# Shaping a nanobody interface on ribosomal protein eS4

The target was eS4, a protein of the small ribosomal subunit, from Nitrososphaerota; the sequence used may represent a single domain.

Target sequence: MEERFTVDGITRKSLHHGVGLMDVIELQGVPEVYRLVPKDLTVLKPITINASEKTKKLLKVTKKVTIKGKKTQIGFHDGRNLISDAKVNVGDTCLVQVPETKILDVIKLEKGVQVIVTSGVNVGKTGKIAEIEGGTFVLPQRALVDIDDRQIEIPSDLVMAVGKDKPVIQIQ

Starting nanobody (VHH): QVQLQESGGGLVQAGGSLRLSCVASGRTLSSYQNVWFRQAPGKERKFVAAIVRHFLFYAESVKGRFTISRDNAKNTVHLQMNSLKPEDTAVYYCHSVSEDSDDDYWGKGTQVTVSS

This is the structural model for those sequences.
């Protein structure tokens, strides 16, 4: 019997290519469902999630462009593109249904939201944004995040909004 | 052609430990998906653990008790089994799937028997 995996509900032969942050992983014949989440500086870790969440994924908006016919194309951190009139900005997070990539909710990257750190020395930690600081000529936009009873300044590129008061899906 | 050979099975009392090994000949295991399965008498073959690149996956029934690892220098995948229970009694199979082809390989299995 050929062993198969699914990634975001789409069957794959292996996990060696095309998997990354927030991907939902299923193994054929295995009841457990997994999500890839930040763990260490260079490593994503599979966590077991409730099967009711296997069709849900968080996607960070990395690109927003206007295309023919005044339509908007939204690009996400995992390489997906979607034509949608959803009101989002680069840096925001969409809760989507997979495999069809249907936006279920939008989480703005703003003061008061919960984030997970996706890279850097604080990778895998969660906290609430205390402030978003505008970029300077030499520094990119930064988020001040309450982590471990400290306020830490983290480049906005290294965080992902995951919910308002708490994450909207299991991420730990 | 790849051949997989499991070893390390045997009879052990409940609460004991065993370390299974799966040695590959002919190709390096680091470019493969490496999975342990087990089959108890009269039951379907069940997933136990997998190692793919650096990702480790476990069945809930073994999580916290079993550890899968790979020794690339020896072209060997291991399954460290601790806190063994009678329900862990089964033939354990090593399975490898090449990412770049349709080839998959199974070992002949090694018997693990856990007595009460």

The site combined strand residues of the target, including Phe5, Ile25, Leu27, Tyr34, Leu36 and Pro46, with loop residues such as Lys13, Leu15, His16 and Glu32. All structures and binding outcomes here were computed, and none was checked by experiment. Numbering runs sequentially along each chain, without an antibody scheme, and substitutions always refer to the binder. Each candidate was built from, and compared with, the best design so far, called the current lead.

## The CDR2 edge and CDR3

F55L was predicted to be neutral, so the starting design remained the lead. In CDR2, Phe55 had rested against the target's Val19, Leu36, Leu44 and Pro46, whereas leucine reached only Leu36 and Pro46. A smaller hydrophobic side chain apparently sufficed.

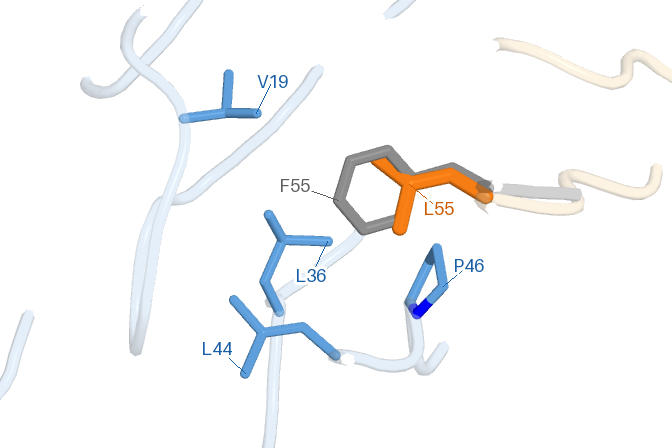
F55L near the target's Val19, Leu36, Leu44 and Pro46, with the old side chain gray, the new one orange and target residues blue. Each close-up shows one of several predicted models, with close polar atoms joined by dashes; the description keeps to bonds found in a majority of the models.

V97M outperformed the starting design in silico and became the current lead. Val97 in CDR3 had made no consistent contact, but the longer, flexible methionine lay against the target's Arg4, whose side chain has a nonpolar stem. The binder's Ser101 also gained a hydrogen bond to the Arg4 backbone, so the benefit may have come from drawing CDR3 onto this strand.

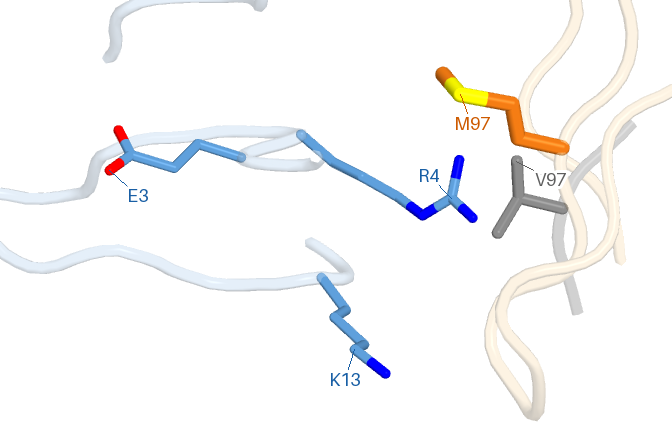
V97M beside the target's Glu3, Arg4 and Lys13.

Y58N+S101K was a poorer predicted binder and was discarded. In CDR2, Asn58 preserved the backbone hydrogen bond that Tyr58 had made to the target's Tyr34. In CDR3, Lys101 lost serine's bond to Arg4, and elsewhere the binder's framework Glu60 stopped packing against the target's Thr48. A lysine near an arginine could be unfavorable, but the two substitutions were not tested separately.

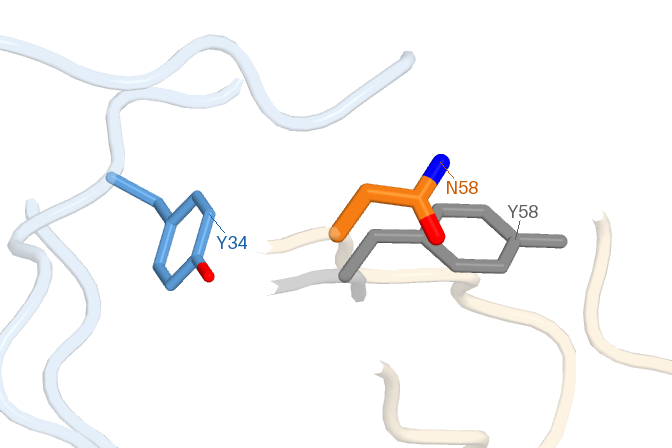
Y58N beside the target's Tyr34.

## Around the target's histidine loop

E99I was predicted to be deleterious and was dropped. Glu99 in CDR3 had hydrogen-bonded to the target's Ser14 and lain against both Ser14 and His16; isoleucine kept only the packing on Ser14. The binder's Gln33 also lost contact with the target's Phe5, and its Arg53 lost a bond to the Leu15 backbone. This polar stretch of loop seemed to prefer a hydrogen-bonding partner.

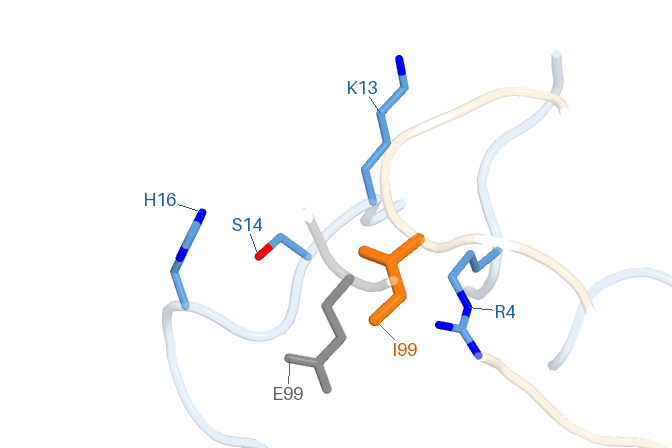
E99I among the target's Arg4, Lys13, Ser14 and His16.

R53T was predicted to be advantageous and was carried forward. Arg53 in CDR2 had hydrogen-bonded to the backbone of the target's Leu15 and His16, while threonine gave up those bonds and still packed against both residues. The contacts alone did not explain the gain, although a long, charged side chain can be costly to immobilize and strip of water.

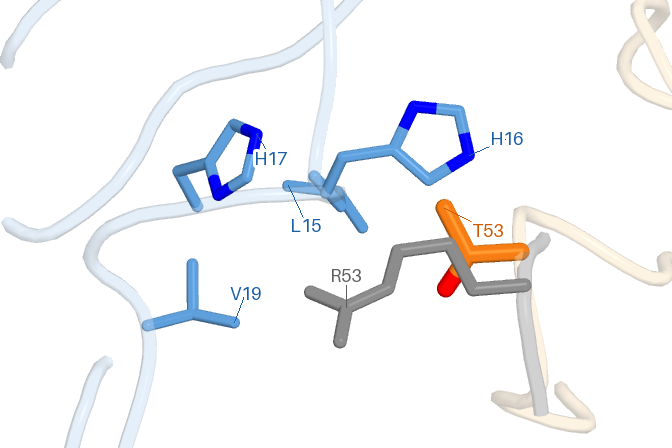
R53T beside the target's Leu15, His16, His17 and Val19.

V52I+E99I underperformed in silico, leaving the lead unchanged. In CDR2, Ile52 retained valine's contacts with the target's Phe5 and Leu15 and added Leu27. Ile99, however, forfeited the glutamate's hydrogen bond to His16 and only grazed the target, while the binder's Thr53 slipped off Leu15. Since E99I had already been unfavorable alone, it was the likelier cause.

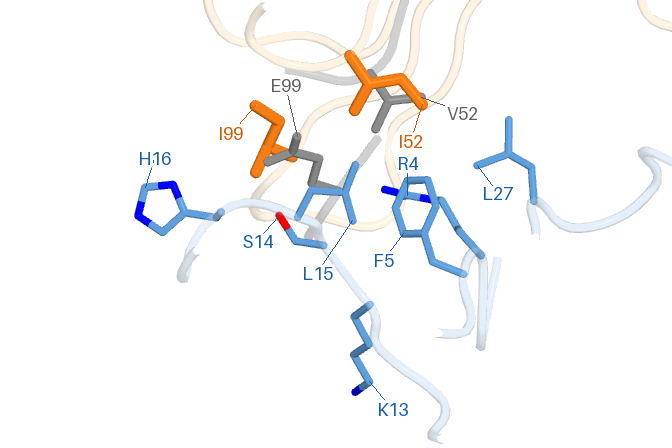
V52I+E99I with the target's Arg4, Phe5, Lys13, Ser14, Leu15, His16 and Leu27.

## The hydrophobic face under CDR2

T53F+F57W was predicted to be severely damaging and was rejected. Thr53 had touched the target's Leu15 and His16, and Phe57 had nestled among Leu15, Ile25, Leu27, Tyr34 and Pro46. With both enlarged, the binder could not be placed reliably, so no new contacts could be read. Crowding was plausible, but could not be assigned to either position.

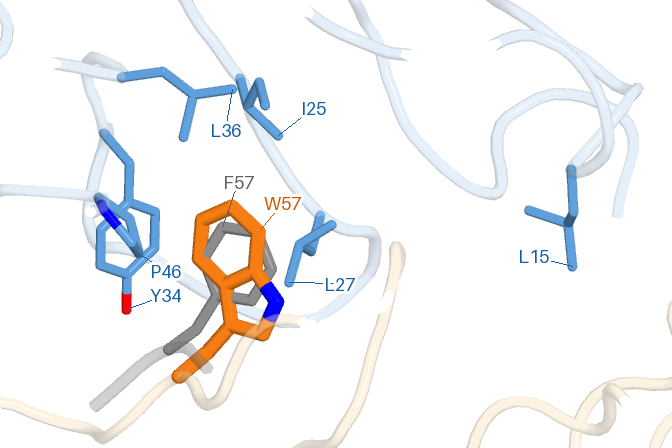
F57W with the target's Leu15, Ile25, Leu27, Tyr34, Leu36 and Pro46.

F55Q was a far poorer predicted binder and was also set aside. Phe55 in the current lead had covered the target's Val19, Leu36 and Pro46, of which glutamine kept only Leu36. The binder's Val52 and Phe57 both lost the target's Leu15, although Val52 picked up Leu27 and Thr53 picked up Phe5. Given that leucine had been tolerated here, the problem was probably a polar amide on a nonpolar surface.

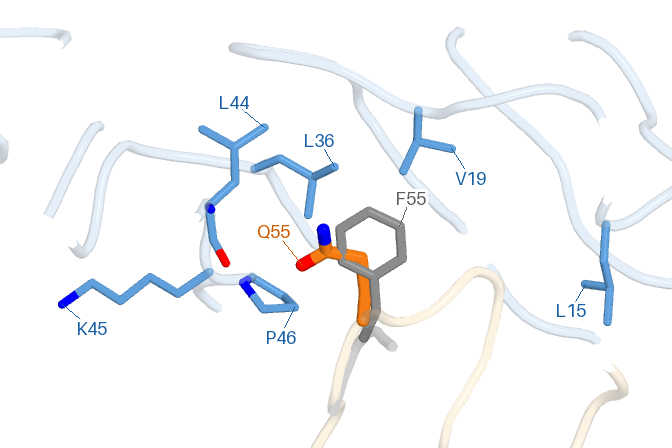
F55Q near the target's Leu15, Val19, Leu36, Leu44, Lys45 and Pro46.

V52I+F55L was predicted to be beneficial and became the current lead. Ile52 again extended valine's reach from the target's Phe5 and Leu15 to Leu27, while Leu55 held Leu36 and Pro46 but released Val19. F55L had been neutral in the starting design, which suggested that isoleucine's extra carbon helped by filling space. V52I was never tested alone, however, and the two may have cooperated.

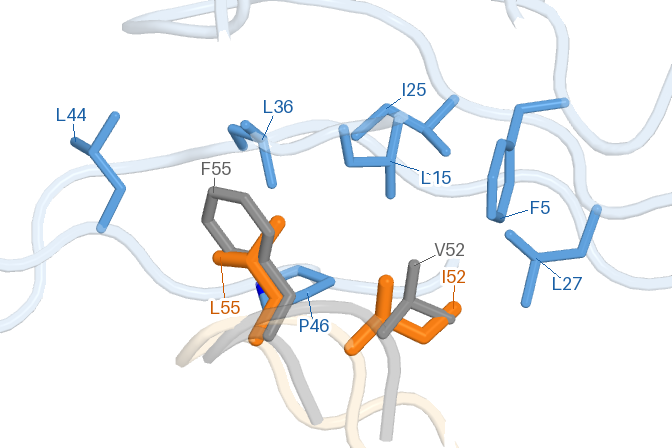
V52I+F55L against the target's Phe5, Leu15, Ile25, Leu27, Leu36, Leu44 and Pro46.

## The polar rim

A59E+S98G was predicted to be tolerated, but without a gain it was not kept. Ala59 in CDR2 had only brushed the target's Glu32 and Tyr34, and glutamate put a like charge near Glu32. In CDR3, Gly98 kept serine's backbone hydrogen bond to the target's Arg4. The binder's Asp104 gained a salt bridge to Arg4, but Met97 lost its packing there, Ile52 left Leu27, and Glu99 traded its bond to Ser14 for packing on Lys13. With the binder's Asp100 also nearing the target's Glu2, gains and losses may have cancelled.

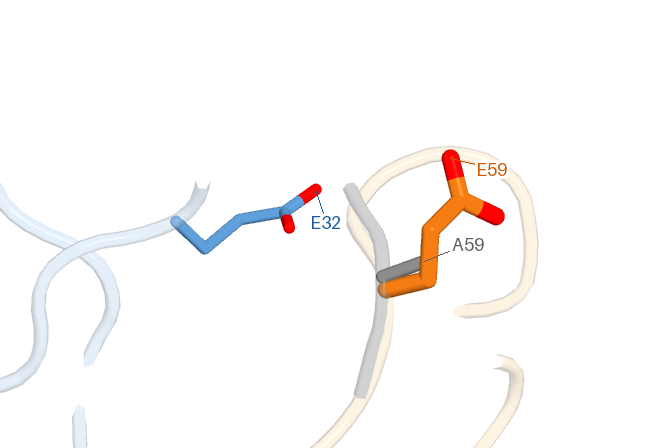
A59E beside the target's Glu32.

Q33T+T53L performed much like the current lead in silico and was not adopted. In CDR1, Gln33 had packed against the target's Phe5, which the shorter threonine scarcely reached. Leu53 touched the target's Leu15 and His16 just as threonine had, so the larger side chain found no new partner.

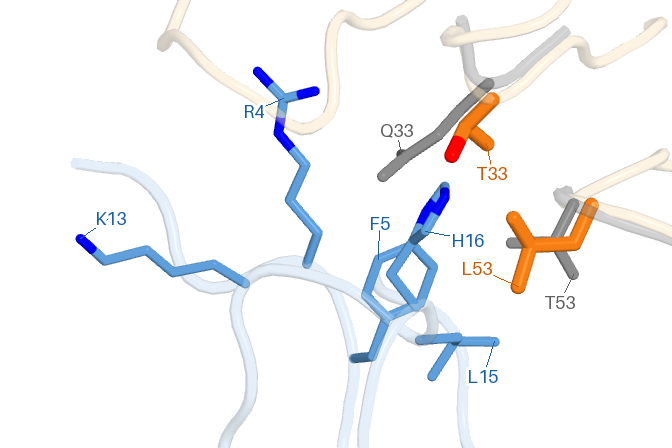
Q33T+T53L near the target's Arg4, Phe5, Lys13, Leu15 and His16.

## The pocket beside the target's Tyr34

F57T was predicted to be strongly deleterious and was rejected. Replacing the CDR2 phenyl ring that had joined the target's Leu15, Ile25, Leu27, Tyr34 and Pro46 left no dependable model of the complex. Threonine was presumably too small and polar to fill this pocket, and as the only substitution it showed how much the predicted binding depended on Phe57.

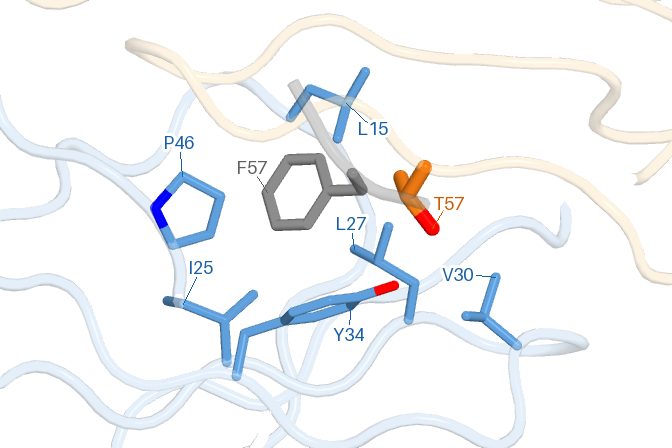
F57T with the target's Leu15, Ile25, Leu27, Val30, Tyr34 and Pro46.

F57L+D104A underperformed by a wide margin in silico, and the lead stood. Leu57 kept the target's Leu27, Tyr34 and Pro46 but fell short of Leu15 and Ile25. Neither aspartate nor alanine at CDR3 position 104 made a lasting contact, although the binder's Asp102 gained a salt bridge to the target's Arg4. Incomplete filling of the pocket was the likelier explanation, though D104A could have contributed.

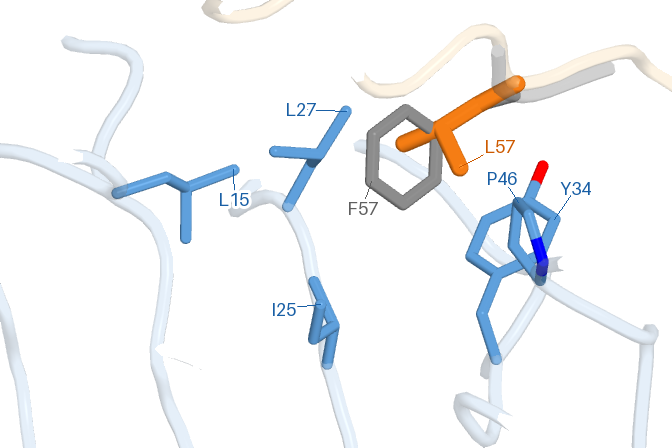
F57L with the target's Leu15, Ile25, Leu27, Tyr34 and Pro46.

## CDR1 and the target's His16

Q33D+L56E was a better predicted binder and took over as the current lead. Asp33 exchanged glutamine's packing on the target's Phe5 for a hydrogen bond to His16, and the binder's Glu99 came to rest against that histidine too. In CDR2, Glu56 only skimmed the target's Pro46, as leucine had. A carboxylate is a natural partner for histidine, making Asp33 a plausible source of the gain, but the pairing left the credit unresolved.

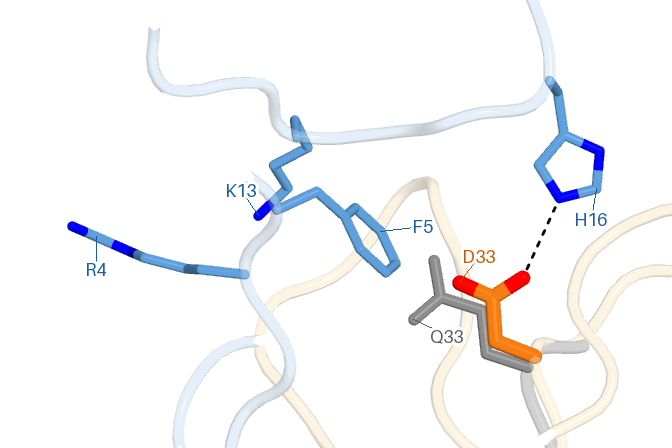
Q33D near the target's Arg4, Phe5, Lys13 and His16.

T28S+T53D was predicted to be neutral and was not retained. Neither threonine nor serine at CDR1 position 28 engaged the target steadily, and Asp53 packed against the target's His16 as threonine had, without a new hydrogen bond. The binder's Asp102 gained contact with the target's Met1, while Ile52 lost Leu27.

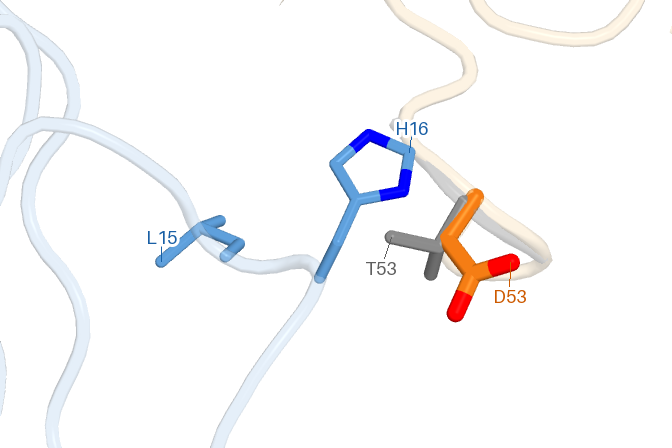
T53D beside the target's Leu15 and His16.

## What the target favors

The best design overall carried Q33D+V52I+R53T+F55L+L56E+V97M. It was a far better predicted binder than the starting nanobody, and its interface was modelled with confidence.

Final sequence: QVQLQESGGGLVQAGGSLRLSCVASGRTLSSYDNVWFRQAPGKERKFVAAIITHLEFYAESVKGRFTISRDNAKNTVHLQMNSLKPEDTAVYYCHSMSEDSDDDYWGKGTQVTVSS

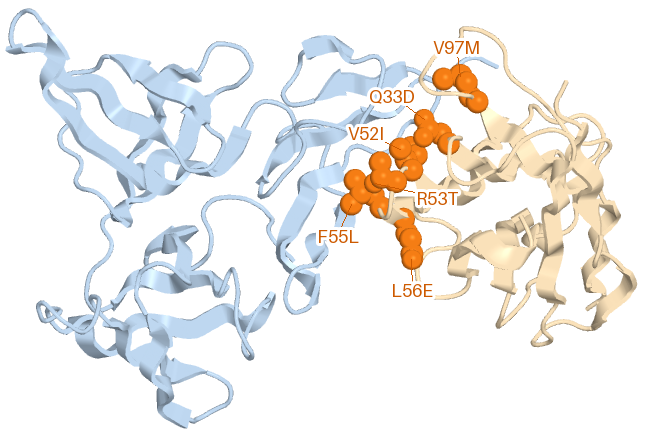
The whole final complex, with the target pale blue, the binder pale orange and side chains that differ from the start as orange spheres.

The predictions favored a hydrophobic CDR2 core built around the binder's Phe57, filling the pocket formed by the target's Leu15, Ile25, Leu27, Tyr34 and Pro46. Beside it they favored Ile52 against the target's Phe5, Leu15 and Leu27, together with a nonpolar residue at binder position 55, where leucine was enough to cover Leu36 and Pro46. The binder's Tyr58 and Glu60 added backbone hydrogen bonds to the target's Tyr34 and Glu32.

Around the target's His16, the favored arrangement was acidic, with the binder's Asp33, introduced alongside Glu56, and Glu99. Binder position 53 did better with threonine than arginine, and accepted leucine or aspartate in paired substitutions. Methionine was preferred to valine at 97, although its contact with the target's Arg4 did not persist in the final model.

The predictions argued against glutamine at binder position 55, isoleucine at 99, and the Y58N+S101K pair. Above all they discouraged replacing Phe57, since every candidate that did so, with a smaller or a larger side chain, fared far worse in silico.